How does a nanobody cover exposed aromatic rings when arginines and lysines crowd around them? That is the problem at this site on a DUF559 domain-containing protein from a Candidatus Bathyarchaeota archaeon: burying nonpolar surface can also strip water from nearby charges.

Target: MDSTYDDMTNSERKVASYLDELSLRYVFQAPIFLLDLVDRPRIWTPDFYIPRLGVYIEVCGSEDFGERGYKFRDKVYRKNEIPIVFVHTYKDSKDWKSWLRNRIIGIHHKRESDLRKLFKVDQEHHRYADSNDDF

Starting nanobody: QVQLVESGGGLVQAGGSLRLSCAASRSIPFIDIMGWYRQAPGKQRELVADIENDGDIDYADSVKGRFTIARDNAKNTAYLQMNSLKPEDTAVYYCNAVLFDPKPYQLWGQGTQVTVSS

Computed backbone of the complex, before any changes:
């Protein structure tokens, strides 16, 4: 029997397995409406959406479109205020699980900061990974 | 199936100019990044120039100041103006298109030969 897991790349399976270990439900290839850098409406499909955490994950391949393709996508997601983490599971010198955790935590600290500003309460300043450029 | 068509290659003397064009099939909706790569015999394919749909451009160091890339989004077409050509620019030039909708993929043209004689 074919499953969603069979439709994944090896890197996507590593991420899916980790989410399973954490008992986090996810949606694979979740479509999202966004505007690109020239304000054209687009539908993109980030690799994972985690409803409980309200974040998306893009799993980046080693032979992808290089740094340029990744930077282009990051610019579009930032323009649309989409909470997303780019994960590179193929980089042996990096602990991508720790990167993913820290990035998700950083997203939620920014959300708390934004809410405090919106409701005019005292703001806490946090220093976490606040962009995908640090990975 | 051919979805990118290069034209404008040929034989030119050193110091001369050529203008390459790459037209994408109208069945290709919106291209995020268009570019040109080249491959000389016995060498790896290398980036020459690319341009994002918002006009952001990247050039290889070897062609800066001599080559100019442009795109016409309405025509789904990219252009490479090659001036002050050198024998070292002799290669097959390939058009490349990157689309991130819905998932990232890229398309390659069949290539056009540029030969620069001394």
């Amino acid at each position: 029997m074919d499953s969603t897991y069979d439709d994944m790349t090896n890197s996507e399976r590593k991420v899916a397995s980790y989410l399973d270990e954490l008992s986090l439900r996810y949606v694979f290839q979740a479509p999202i409406f966004l505007l690109d850098l020239v304000d054209r409406p687009r539908i993109w499909t980030p690799d994972f959406y985690i409803p409980r955490l309200g974040v998306y994950i893009e799993v980046c391949g080693s032979e992808d479109f290089g740094e340029r393709g990744y930077k282009f996508r990051d610019k579009v997601y930032r323009k649309n205020e989409i909470p997303i983490v780019f994960v590179h599971t193929y980089k042996d010198s990096k602990d991508w699980k720790s990167w993913l955790r820290n990035r998700i935590i950083g997203i939620h600290h920014k959300r708390e900061s934004d809410l405090r500003k919106l409701f005019k309460v005292d703001q806490e300043h946090h220093r976490y990974a606040d962009s995908n450029d640090d990975f | 199936q051919v979805q990118l068509v290069e034209s404008g290659g040929g034989l030119v003397q050193a110091g001369g100019s050529l203008r390459l064009s790459c037209a994408a099939s109208r069945s290709i909706p919106f291209i995020d990044i268009m570019g040109w790569y080249r491959q000389a015999p016995g060498k790896q394919r290398e980036l020459v120039a690319d341009i994002e749909n918002d006009g952001d451009i990247d050039y290889a160091d070897s062609v800066k100041g001599r080559f100019t890339i442009a795109r016409d989004n309405a025509k789904n077409t990219a252009y490479l103006q090659m001036n002050s050509l050198k024998p070292e620019d002799t290669a097959v030039y390939y058009c490349n298109a990157v689309l991130f909708d819905p998932k990232p993929y890229q398309l390659w043209g069949q290539g056009t030969q540029v030969t620069v004689s001394s």

Numbering is sequential along each chain, with no antibody scheme. Every structure here, and every gain, loss or neutral effect, is a computational estimate rather than a measurement. Each candidate is built on and compared with the incumbent, the best design so far.

The first candidate is Pro104Gly, in CDR3, where proline rests against target Phe65. The predicted effect is positive, and glycine is carried forward. It only grazes Phe65, while a hydrogen bond to target Trp44 passes from binder Phe100 to Asp101. Added flexibility may let the loop settle differently.

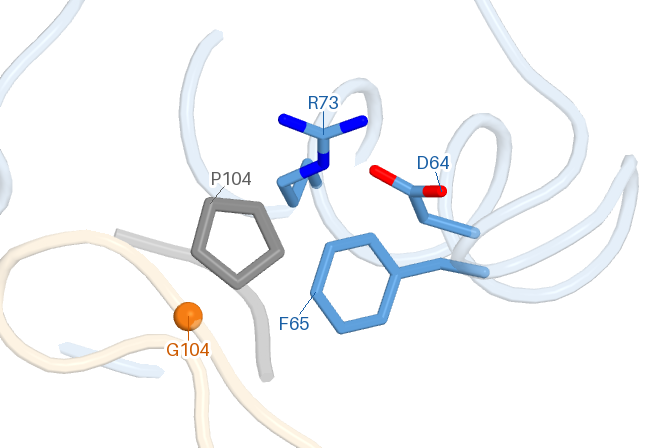
Pro104Gly beside target Asp64, Phe65 and Arg73, with the old side chain gray, the new orange and the target blue. The close-ups each come from a single predicted structure, whose polar contacts are dashed; a bond that most other predictions lack is treated as absent in the text.

Glu52Asp shortens a CDR2 acid that lies against target Arg68 and Phe72 and forms salt bridges with Arg68 and Lys75. It underperforms badly in silico and is dropped. No reliable pose emerges, so insufficient reach in this version of the loop is only a guess.

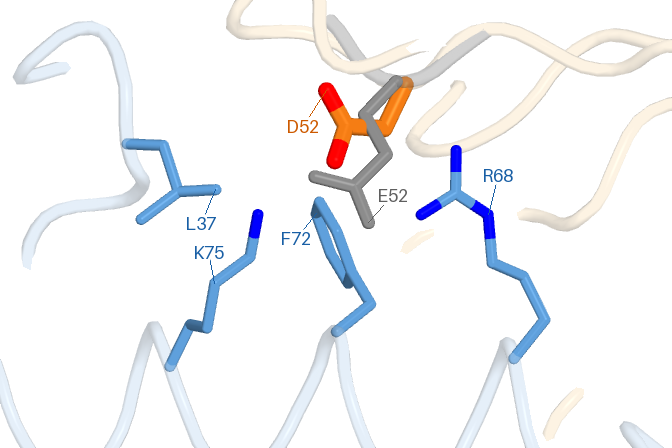
Glu52Asp, overlaid on the earlier pose, near target Arg68, Phe72 and Lys75.

Asp56Tyr + Val98Gln replaces a CDR2 acid paired with target Arg68 and Lys75, and a CDR3 valine touching target Phe65. A large predicted loss leaves the incumbent in place. The complex cannot be modelled with confidence; removing the charge or putting an amide beside the ring could be responsible.

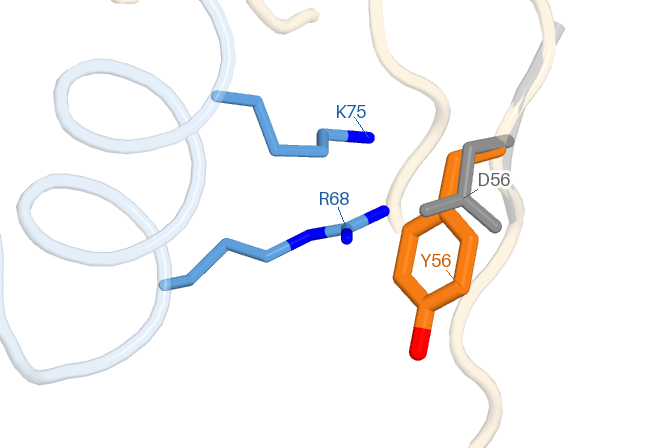
Asp56Tyr, superimposed on the earlier pose, with target Arg68 and Lys75.

Glu52Val + Gln106Asn changes the glutamate bridging target Arg68 and Lys75, plus a CDR3 glutamine against target Phe65. The pair is computed to be unfavorable and is discarded. Val52 keeps target Phe72 but forms neither salt bridge, while Asn106 still meets Phe65. Lost charge pairing is plausible, though neither substitution is isolated.

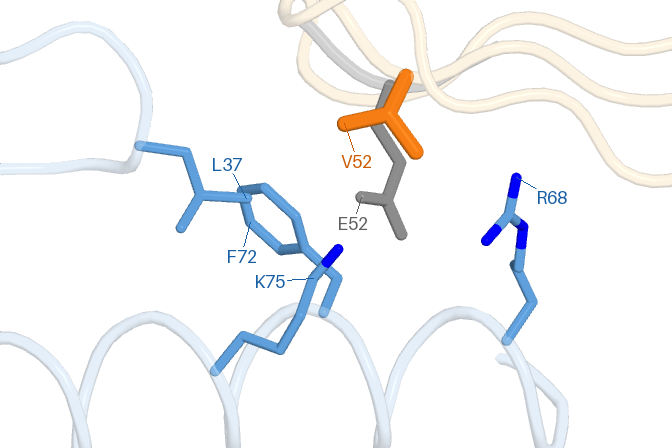
Glu52Val among target Leu37, Arg68, Phe72 and Lys75.

Phe30Leu + Asp56Asn + Val98Thr + Phe100Leu spans all three CDRs. Binder Phe30 leans on target Arg40 and Arg42, Asp56 pairs with target Arg68 and Lys75, Val98 meets target Phe65, and Phe100 nestles among target Trp44, Phe65, Gly69, Phe72 and Arg73. The set is predicted to diminish binding sharply and is rejected. Without a dependable pose, the cost cannot be apportioned, though losing two rings and a charge probably contributes.

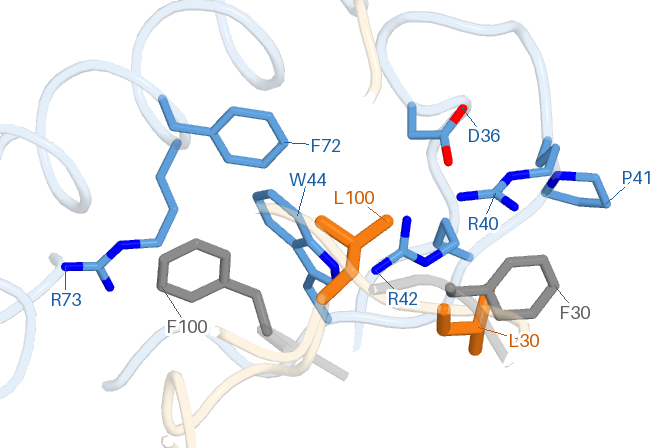
Phe100Leu and Phe30Leu, placed on the earlier pose, with target Arg40, Arg42, Trp44 and Phe72.

In Glu52Asp + Asn53Thr + Leu99Tyr + Gln106Glu, the outgoing Glu52 bridges target Arg68 and Lys75, Asn53 touches target Phe72, Leu99 has no steady partner, and Gln106 meets target Phe65. This candidate outperforms in silico and becomes the incumbent. Asp52 retains both salt bridges, Thr53 skims the target around Val38, Tyr99 brushes target Arg42, and Glu106 makes no lasting contact. Since Glu52Asp alone fares badly, its effect evidently depends on its companions, although the contacts do not show how.

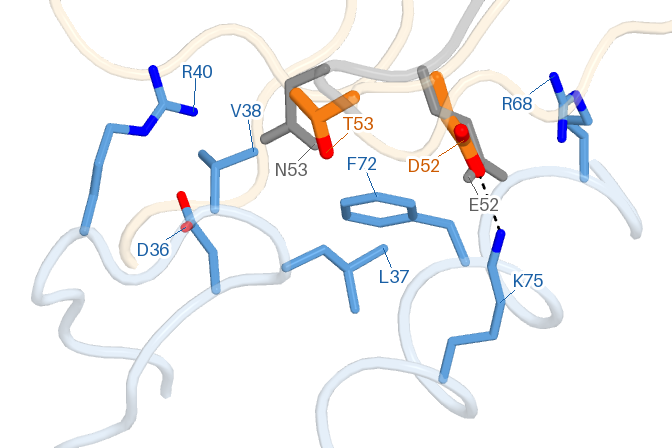
Glu52Asp and Asn53Thr near target Val38, Arg68, Phe72 and Lys75.

Ile51Phe enlarges a CDR2 residue in marginal contact with target Arg68. Predicted binding is essentially unchanged, so isoleucine stays. The ring is just as peripheral, probably leaving its extra surface unused.

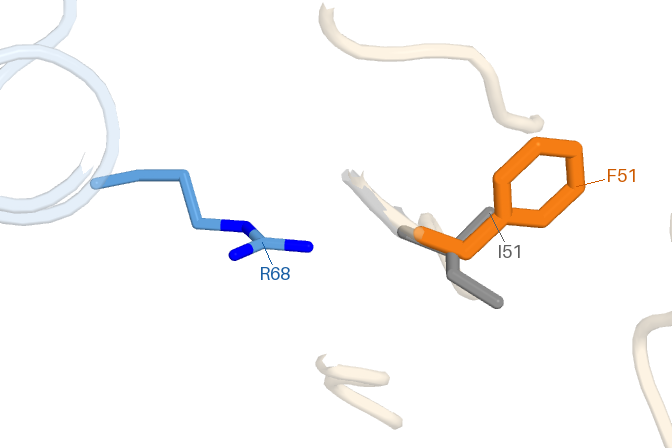
Ile51Phe beside target Arg68.

Val98Leu + Asp101Ile alters CDR3. The valine currently lacks a steady contact, while the aspartate pairs with target Arg42 and hydrogen-bonds to the backbone of target Ile43. The combination is predicted to boost binding, and both substitutions are kept. Leu98 reaches target Phe65, and Ile101 bonds backbone to backbone with target Thr45, although binder Lys103 loses its salt bridge to target Asp47. Main-chain pairing may more than repay the lost ionic contacts.

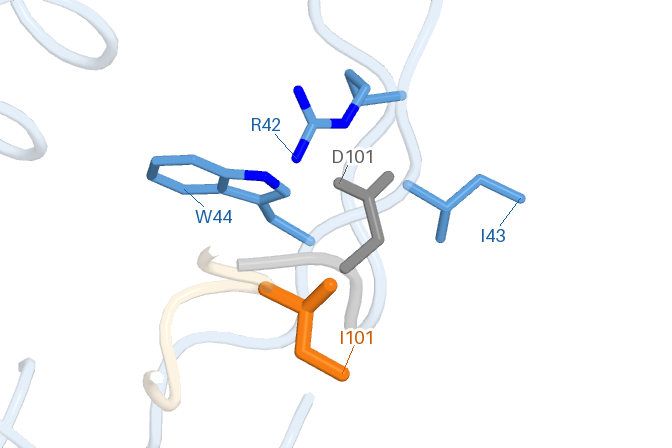
Asp101Ile alongside target Arg42, Ile43 and Trp44.

Asp32Glu lengthens a CDR1 acid that bridges target Arg40 and Arg42, touches Phe72 and sits close to the target's like-charged Asp36. The predicted effect is strongly negative, and aspartate stays. No trustworthy pose results. Because charge is conserved, geometry is the likely issue: an extra methylene may misplace the carboxylate.

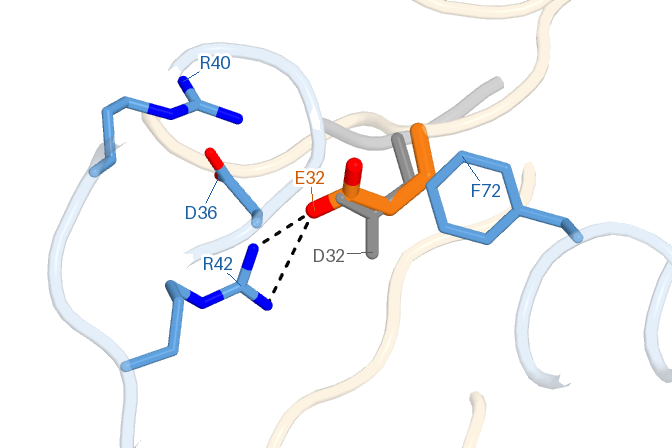
Asp32Glu with target Asp36, Arg40, Arg42 and Phe72.

Leu98Val trims the side chain against target Phe65. The computed effect is about neutral, and the incumbent keeps leucine. Valine reaches the same ring, which suggests that Asp101Ile supplies most of the earlier pair's predicted gain.

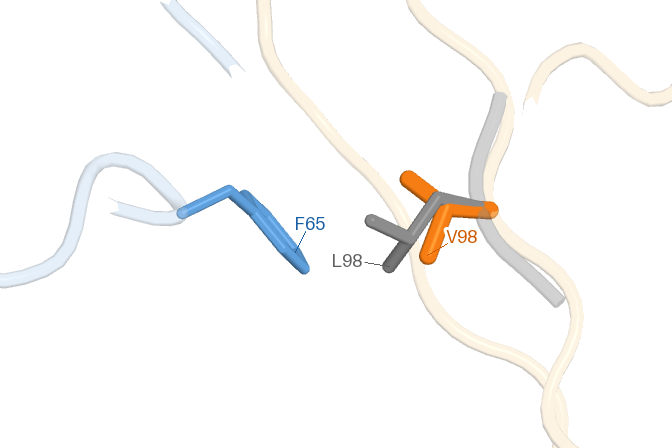
Leu98Val next to target Phe65.

Asp52Phe puts a ring where the acid touches target Phe72 and pairs with Lys75. It underperforms in silico and is set aside. Phe52 contacts target Lys71, Phe72 and Lys75 but cannot form the salt bridge, and binder Asp32 loses its bridge to target Arg40. Extra packing and new contacts elsewhere apparently fail to compensate.

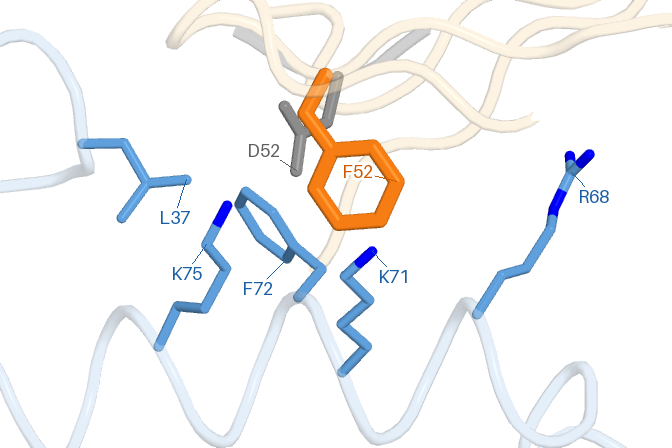
Asp52Phe amid target Arg68, Lys71, Phe72 and Lys75.

Ile101Gly removes the side chain from the residue whose backbone bonds to target Thr45. This is computed to be unfavorable, so isoleucine remains. Gly101 loses those bonds and merely brushes target Trp44. A beta-branched side chain may help hold the main chain extended for pairing.

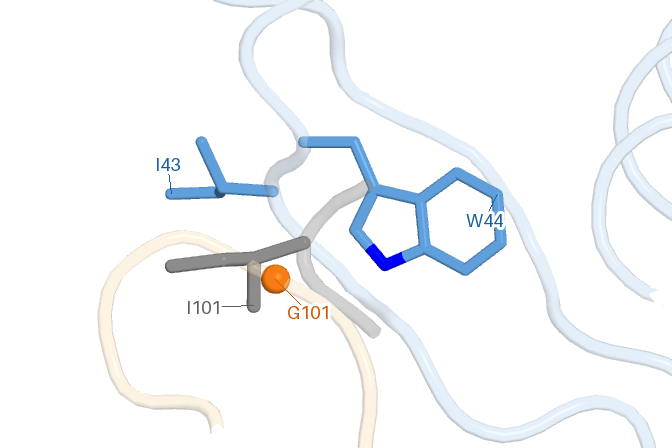
Ile101Gly near target Ile43 and Trp44.

Next comes Phe30Arg + Ile31Leu + Asp58Ile + Gly104Pro. Binder Phe30 covers target Arg40 and Arg42, Ile31 grazes Arg40, Asp58 pairs with target Arg68, and Gly104 skims target Glu63 and Phe65. The predicted loss is large, and the incumbent stands. Arg30 scarcely reaches target Arg40, Leu31 has no steady partner, Ile58 touches target Arg68 without a salt bridge, and Pro104 only brushes target Arg73. Charge repulsion, a missing acid and a stiffer CDR3 could each contribute.

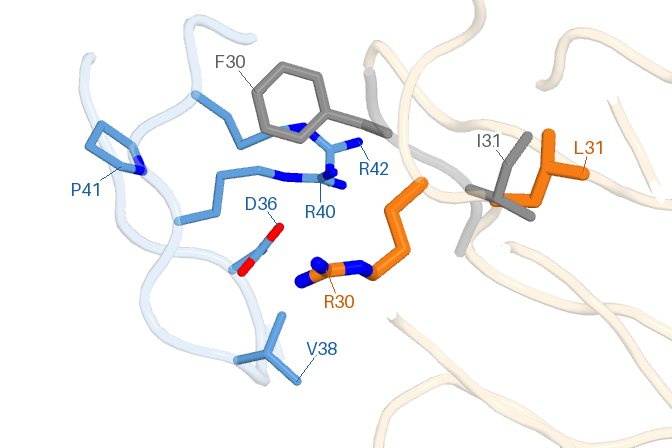
Phe30Arg and Ile31Leu by target Val38, Arg40 and Arg42.

Asp52Trp + Phe100Tyr changes the acid paired with target Lys75 and the ring lodged among target Trp44, Phe65 and Phe72. The pair is computed to be highly unfavorable and is not retained. Trp52 spreads over target Arg68, Lys71, Phe72 and Lys75 with no salt bridge. Tyr100 loses target Phe65 and Gly69, and binder Ile101 loses its main-chain pairing with target Thr45. The hydroxyl may fit poorly, but its effect cannot be separated from tryptophan's.

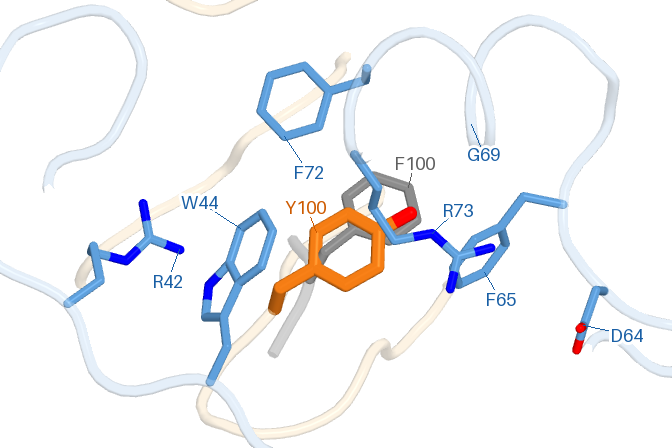
Phe100Tyr among target Trp44, Phe65, Gly69, Phe72 and Arg73.

Phe30Ile + Ile101Tyr + Pro102Gln + Glu106Tyr replaces the ring on target Arg40 and Arg42, the backbone partner of target Thr45, a proline against target Trp44, Thr45, Pro46 and Glu58, and a glutamate now touching target Phe65. It is predicted to diminish binding greatly and is rejected. Ile30 keeps only Arg40, Tyr101 has no stable contact, Gln102 trades packing for a backbone hydrogen bond to Thr45, and Tyr106 still meets Phe65. A poorer CDR3 fit is one possible cause.

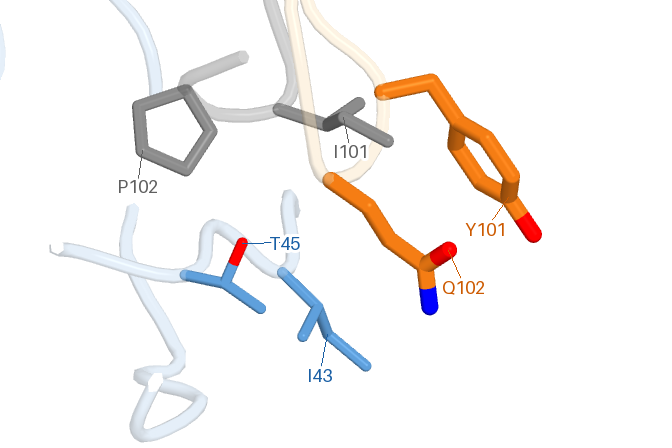
Pro102Gln and Ile101Tyr near target Ile43 and Thr45, with the old binder overlaid on the new pose.

The best design overall carries Glu52Asp + Asn53Thr + Val98Leu + Leu99Tyr + Asp101Ile + Pro104Gly + Gln106Glu. It far outperforms the starting nanobody in silico, with a confidently modelled interface.

Final nanobody: QVQLVESGGGLVQAGGSLRLSCAASRSIPFIDIMGWYRQAPGKQRELVADIDTDGDIDYADSVKGRFTIARDNAKNTAYLQMNSLKPEDTAVYYCNALYFIPKGYELWGQGTQVTVSS

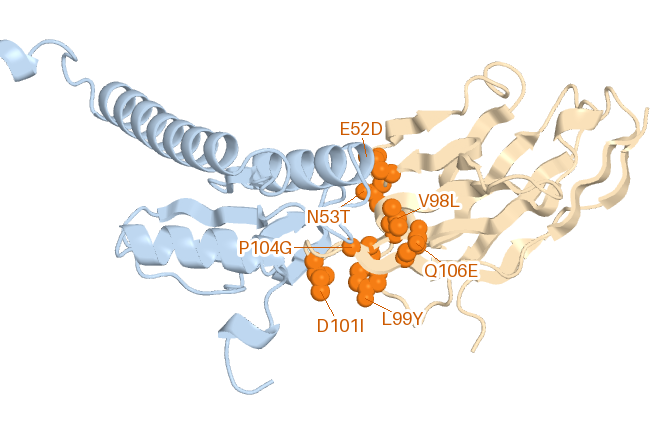
The final complex, with the target pale blue, the binder pale orange and the substituted side chains as orange spheres.

Against this target, the predictions favor acids facing the basic residues. Binder Asp32 serves target Arg40 and Arg42, while binder Asp50, Asp52, Asp54, Asp56 and Asp58 surround target Arg68 and Lys75. Length matters too: aspartate is preferred at 32, whereas the choice of acid at 52 depends on accompanying substitutions.

For packing, the favored design keeps binder Phe30 against the target's arginines and Phe100 among its aromatic rings, with Pro102 on target Trp44, though these three are only ever changed alongside other residues. The rest of CDR3 does best with leucine or valine at 98, isoleucine at 101 for backbone pairing with target Thr45, and glycine at 104. The predictions argue against lengthening Asp32, placing glycine at 101, or trading the CDR2 acids for hydrophobic bulk, even when the larger side chain touches more of the target.